# Side-chain replacements in a minibinder against a lactose-specific EIIA component

The target is the PTS system lactose-specific EIIA component from Streptococcus.

Target sequence: MNCEEMTMLGFEIVAFAGDARSKLLEALSKAESGQFDEAEALVEAANQCIVEAHKSQTTLLAKEASGEDLELSFTIRQKNLLWSRWKS

Starting binder: SRARLKQFIRALEGVEKSIESHIKSDKKDKKKAEESLAAAGGDSEEDIVEIAALSGAIAAPENLLKELQQMIKNLKAKLN

All structures and binding effects described here are computed, not measured.

1. The H22L form of the binder is predicted to grip the target as tightly as the starting design, which remains the incumbent. In the binder's first helix, His22 lies against target Phe16 and His54 and hydrogen-bonds to Gln57. Leucine keeps only the His54 contact, but the pose shifts and binder Met71 reaches target Leu28, perhaps offsetting the loss.

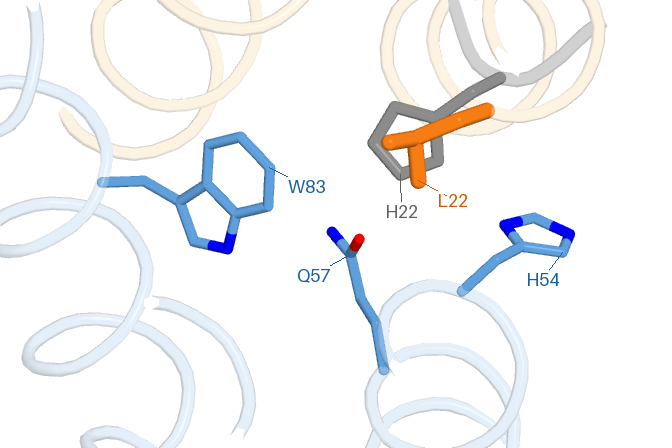
H22L near target His54, Gln57 and Trp83, with the old binder overlaid on the new pose (old side chain gray, new orange, target residues blue). These views use one predicted model apiece and draw its polar contacts as dashes; the discussion ignores those that don't recur across predictions.

2. The A11M mutant is expected to bind about as well as the incumbent and is not retained. Methionine in the first helix preserves the contact of Ala11 with target Val43 and extends to Glu40. Binder Gln7 loses its hydrogen bond to that glutamate, so gain and loss may cancel.

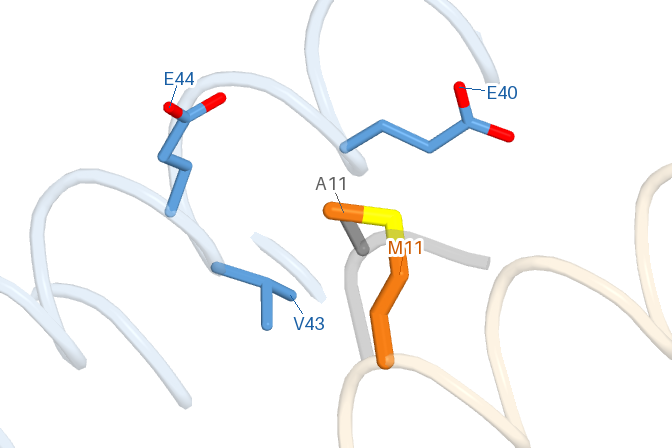
A11M with target Glu40, Val43 and Glu44.

3. Computed binding by the E46P mutant resembles that of the incumbent, which stays. Glu46, in the binder's second helix, only grazes target Glu64, and proline makes no lasting contact. There is apparently little to lose here.

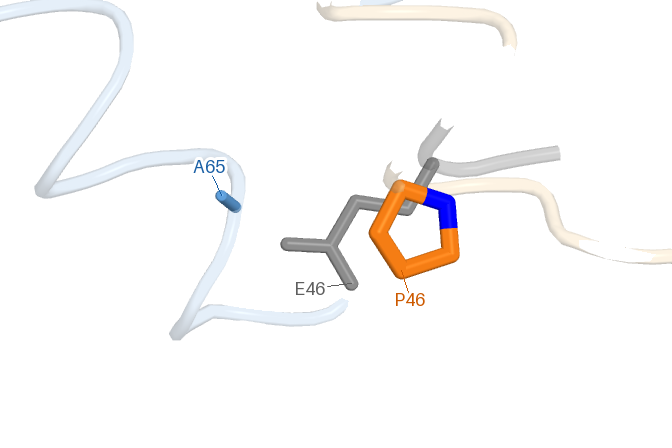
E46P near target Ala65, with the old binder overlaid on the new pose.

4. The F8W form is predicted to grip the target far less tightly and is discarded. Phe8, in the first helix, sits among target Ala27, Leu28, Ala31, Phe36, Ala39 and Val43. The mutant cannot be placed reliably on the target, so its contacts are unknown. A plausible inference is that this hydrophobic pocket fits a phenyl ring but not the larger indole.

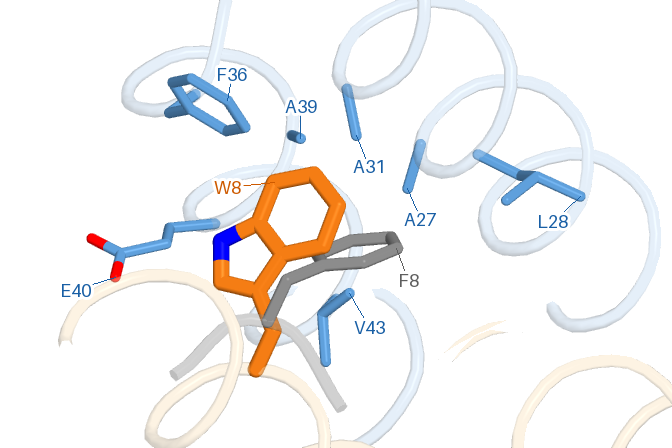
F8W with target Ala27, Leu28, Ala31, Phe36, Ala39, Glu40 and Val43.

5. The E46W mutant is expected to bind about as well as the incumbent and is set aside. Tryptophan rests against target Glu64, which the original glutamate only brushes. With glutamate, proline and tryptophan faring alike, binder position 46 appears peripheral.

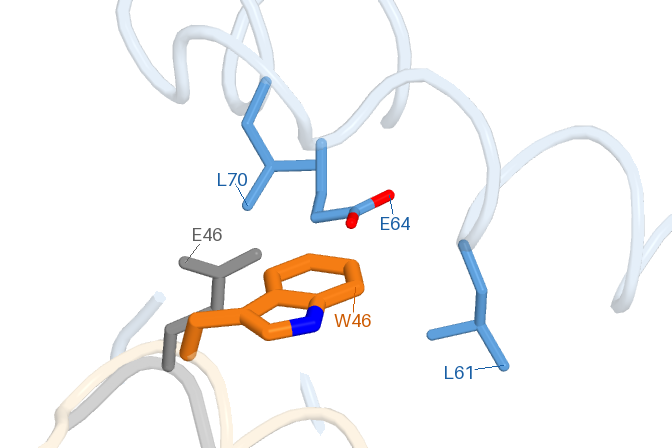
E46W near target Leu61, Glu64 and Leu70, with the old binder overlaid on the new pose.

6. Modelled binding by the L5I mutant is level with that of the incumbent, so Leu5 stays. Both isomers contact target Phe36 from near the start of the first helix. The pose moves and binder Phe8 loses touch with Phe36, at no evident cost.

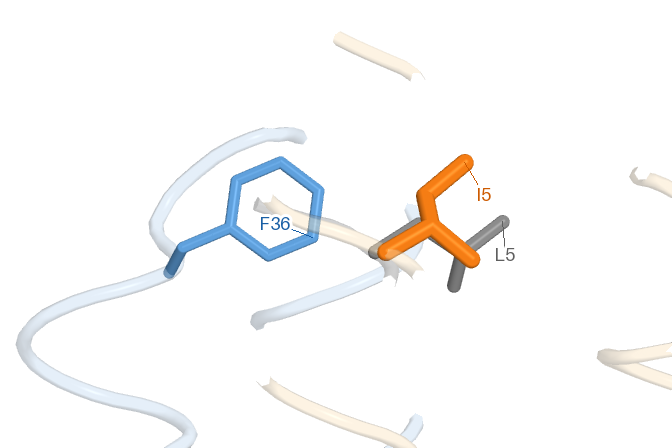
L5I beside target Phe36, with the old binder overlaid on the new pose.

7. The P61F form is predicted to grip the target more tightly and becomes the incumbent. Pro61, in the second helix, contacts target Phe16, whereas phenylalanine lies against Ile13, Ala17 and Ala53. The small alanines probably leave room for a ring to bury itself, and removing proline may also favor a regular helix. Elsewhere, binder His22 gains a contact with target Ala53 and binder Asp29 hydrogen-bonds to target Gln57, while binder Leu5 parts from target Phe36.

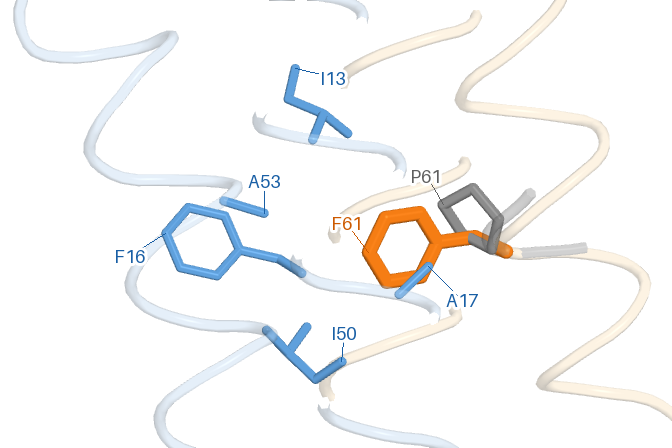
P61F with target Ile13, Phe16, Ala17, Ile50 and Ala53.

8. The A57G mutant is expected to bind about as well as the P61F incumbent and is not adopted. Without the methyl group of Ala57, this part of the second helix only skims target Ile13 and Val14 instead of resting on Ile13. Contacts of binder Leu5 with target Phe36 and binder Met71 with target Leu28 appear and may compensate.

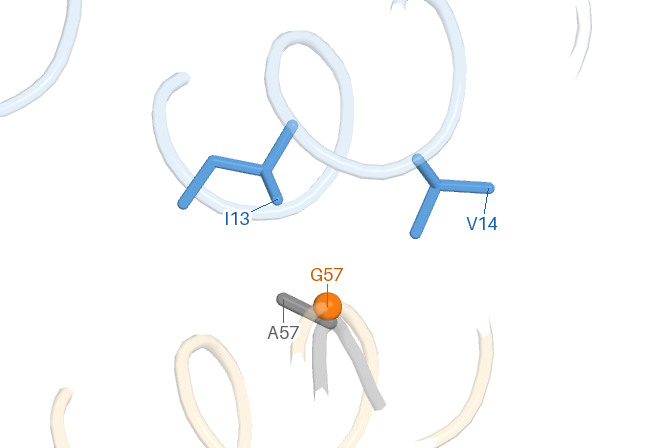
A57G with target Ile13 and Val14.

9. Predicted binding by the D26M mutant surpasses that of the incumbent, and the replacement is carried forward with P61F. In the incumbent, Asp26 of the first helix makes only marginal contact with target Gln57. Methionine lies against that glutamine, which also gains hydrogen bonds from binder His22 and from the backbone and side chain of binder Ser25. The flexible, uncharged side chain may shelter Gln57 and help settle its polar partners around it.

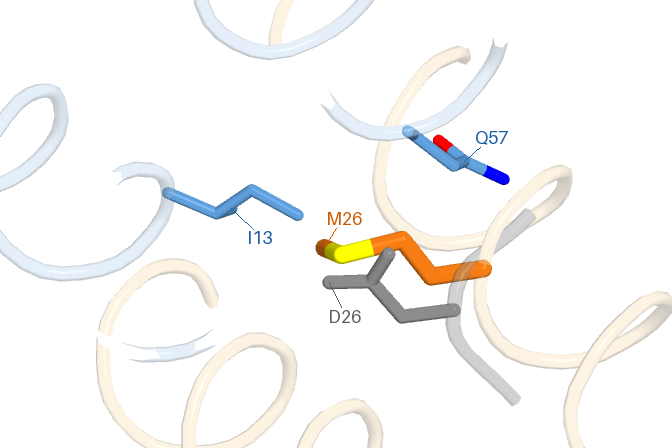
D26M with target Ile13 and Gln57.

10. The L12F form is expected to grip the target just as tightly as the incumbent and is not kept. Leu12, in the first helix, contacts target Val43, and phenylalanine adds Leu24 and Leu28. Binder Phe8 also reaches Leu28, and binder Val15 reaches Leu24. These contacts do not explain the lack of improvement.

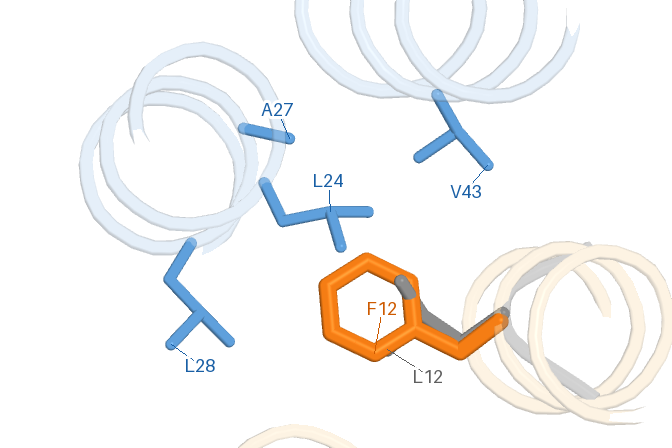
L12F with target Leu24, Ala27, Leu28 and Val43.

11. The V15W mutant is predicted to bind worse than the incumbent and is dropped. Val15, in the first helix, contacts target Asn47, while tryptophan spreads across Ala20, Leu24, Val43, Ala46, Asn47 and Ile50. Although binder Met71 gains target Leu28, binder Ala11 loses target Val43 and binder Phe61 loses target Ile50. The bulky ring may win its contacts by crowding out those of other binder residues.

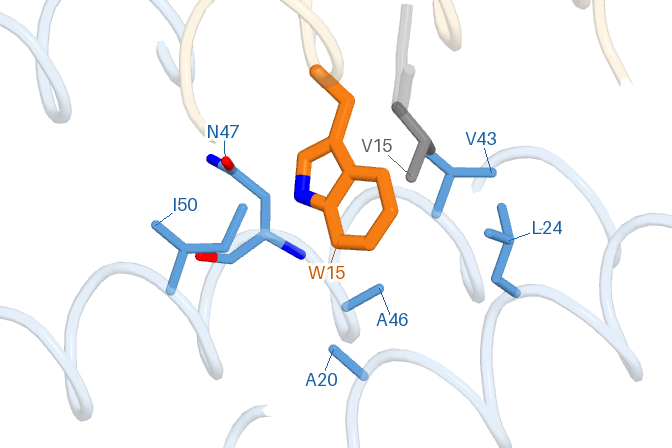
V15W with target Ala20, Leu24, Val43, Ala46, Asn47 and Ile50.

12. Computed binding by the H22L mutant, now made alongside P61F and D26M, resembles that of the incumbent, and His22 stays. Leucine keeps the contacts with target Ala53 and His54 and trades the Gln57 hydrogen bond for contact with Ile50. Binder Phe8 gains target Leu28, while binder Leu68 loses target Leu24. In both backgrounds, the histidine's hydrogen bond seems dispensable.

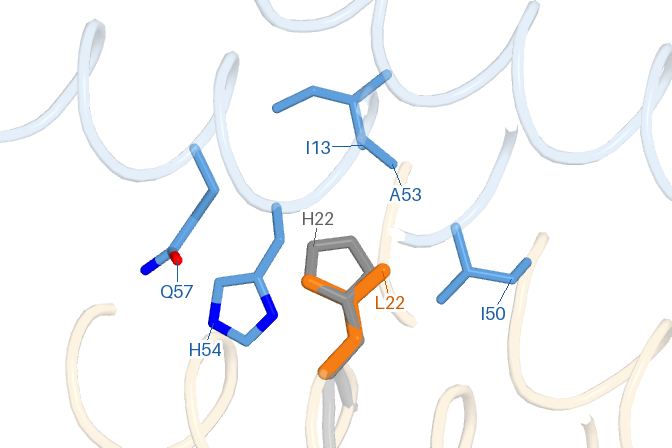
H22L with target Ile13, Ile50, Ala53, His54 and Gln57.

13. The Q7R form is predicted to grip the target no more or less tightly, leaving the incumbent in place. Both side chains lie against target Glu40 from the first helix, and arginine turns the hydrogen bond into a salt bridge. Binder Arg4 already pairs with Glu40, which may limit the value of another positive charge.

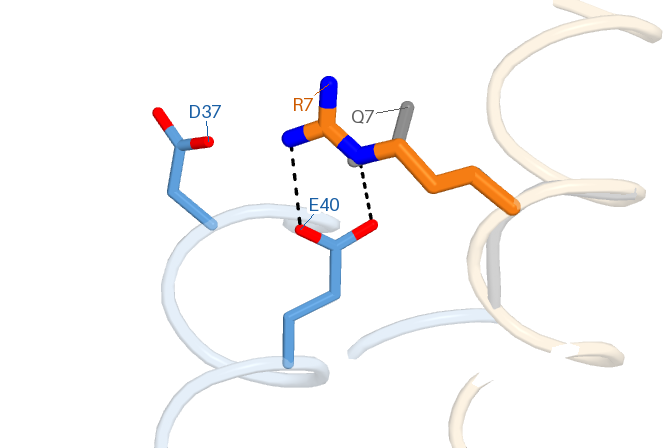
Q7R with target Asp37 and Glu40.

14. The E50K mutant is expected to bind about as well as the incumbent and is not taken further. Glu50, in the second helix, sits close to the like charge of target Glu64. Lysine removes that pairing but contacts target Met6 rather than forming a salt bridge. The original repulsion may be weak, possibly because water screens it.

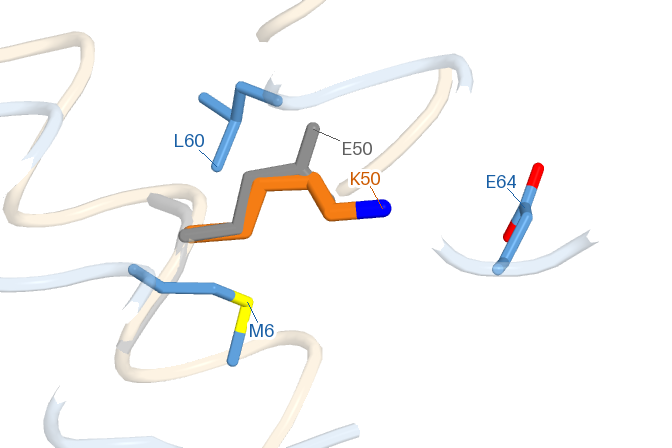
E50K with target Met6, Leu60 and Glu64.

15. Modelled binding by the L12N mutant matches that of the incumbent, so Leu12 remains. Asparagine still contacts target Val43. Binder Met71 moves from target Leu25 to Leu28, which gains binder Phe8 and loses binder Leu75. Since leucine, phenylalanine and asparagine perform alike, position 12 appears to depend little on hydrophobic bulk.

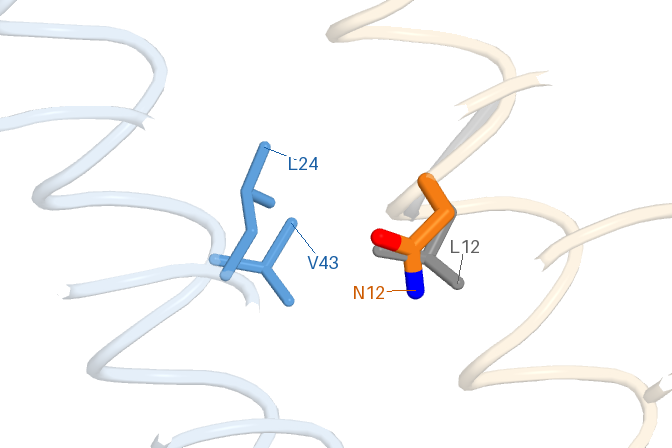
L12N with target Leu24 and Val43.

16. The K32R form is expected to grip the target just as tightly as the incumbent and is not retained. Neither side chain at this first-helix position makes a persistent contact with the target, consistent with a neutral exchange of positive residues.

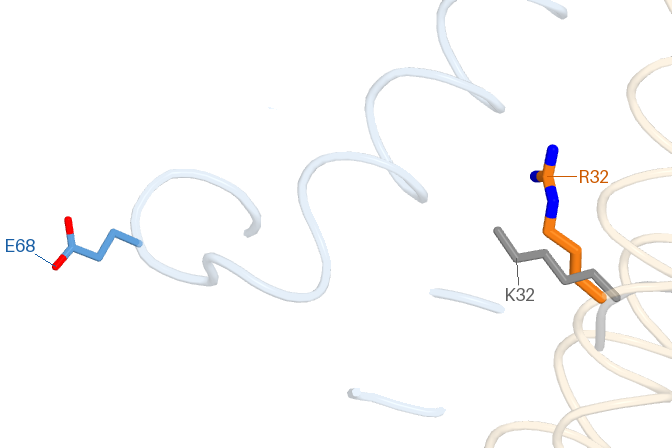
K32R near target Glu68.

The best design carries P61F and D26M. It is predicted to bind far better than the starting design, and its interface is modelled with confidence.

Final binder: SRARLKQFIRALEGVEKSIESHIKSMKKDKKKAEESLAAAGGDSEEDIVEIAALSGAIAAFENLLKELQQMIKNLKAKLN

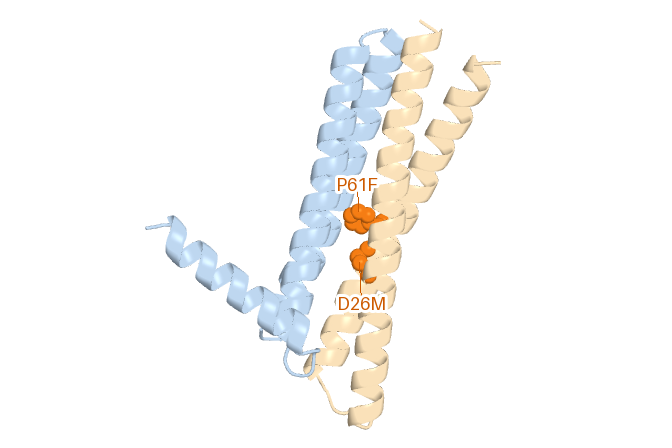
The final complex, with the target pale blue, the binder pale orange and the side chains that differ from the start as orange spheres.

The predictions favor a binder that matches side-chain size to the target's hydrophobic recesses. Phenylalanine suits binder position 8, in the pocket around target Ala31, Phe36 and Val43, and position 61, against target Ile13, Ala17, Ile50 and Ala53. At position 26, methionine is preferred to aspartate, lying against target Gln57 amid hydrogen bonds from binder His22, Ser25 and Asp29.

Other modelled contacts are never tested by replacement. Binder Arg4 and Glu67 pair with opposite charges at target Asp37/Glu40 and Arg21, respectively, and binder Ser18 hydrogen-bonds to target Asn47. Binder Leu68, Met71 and Leu75 cover the nonpolar patch of target Leu24, Leu25 and Leu28.

The predictions argue against tryptophan at position 8 and, less strongly, at position 15, where the smaller valine is preferred. They show no clear gain from added bulk at positions 11, 12 and 46, or from added positive charge at positions 7 and 50.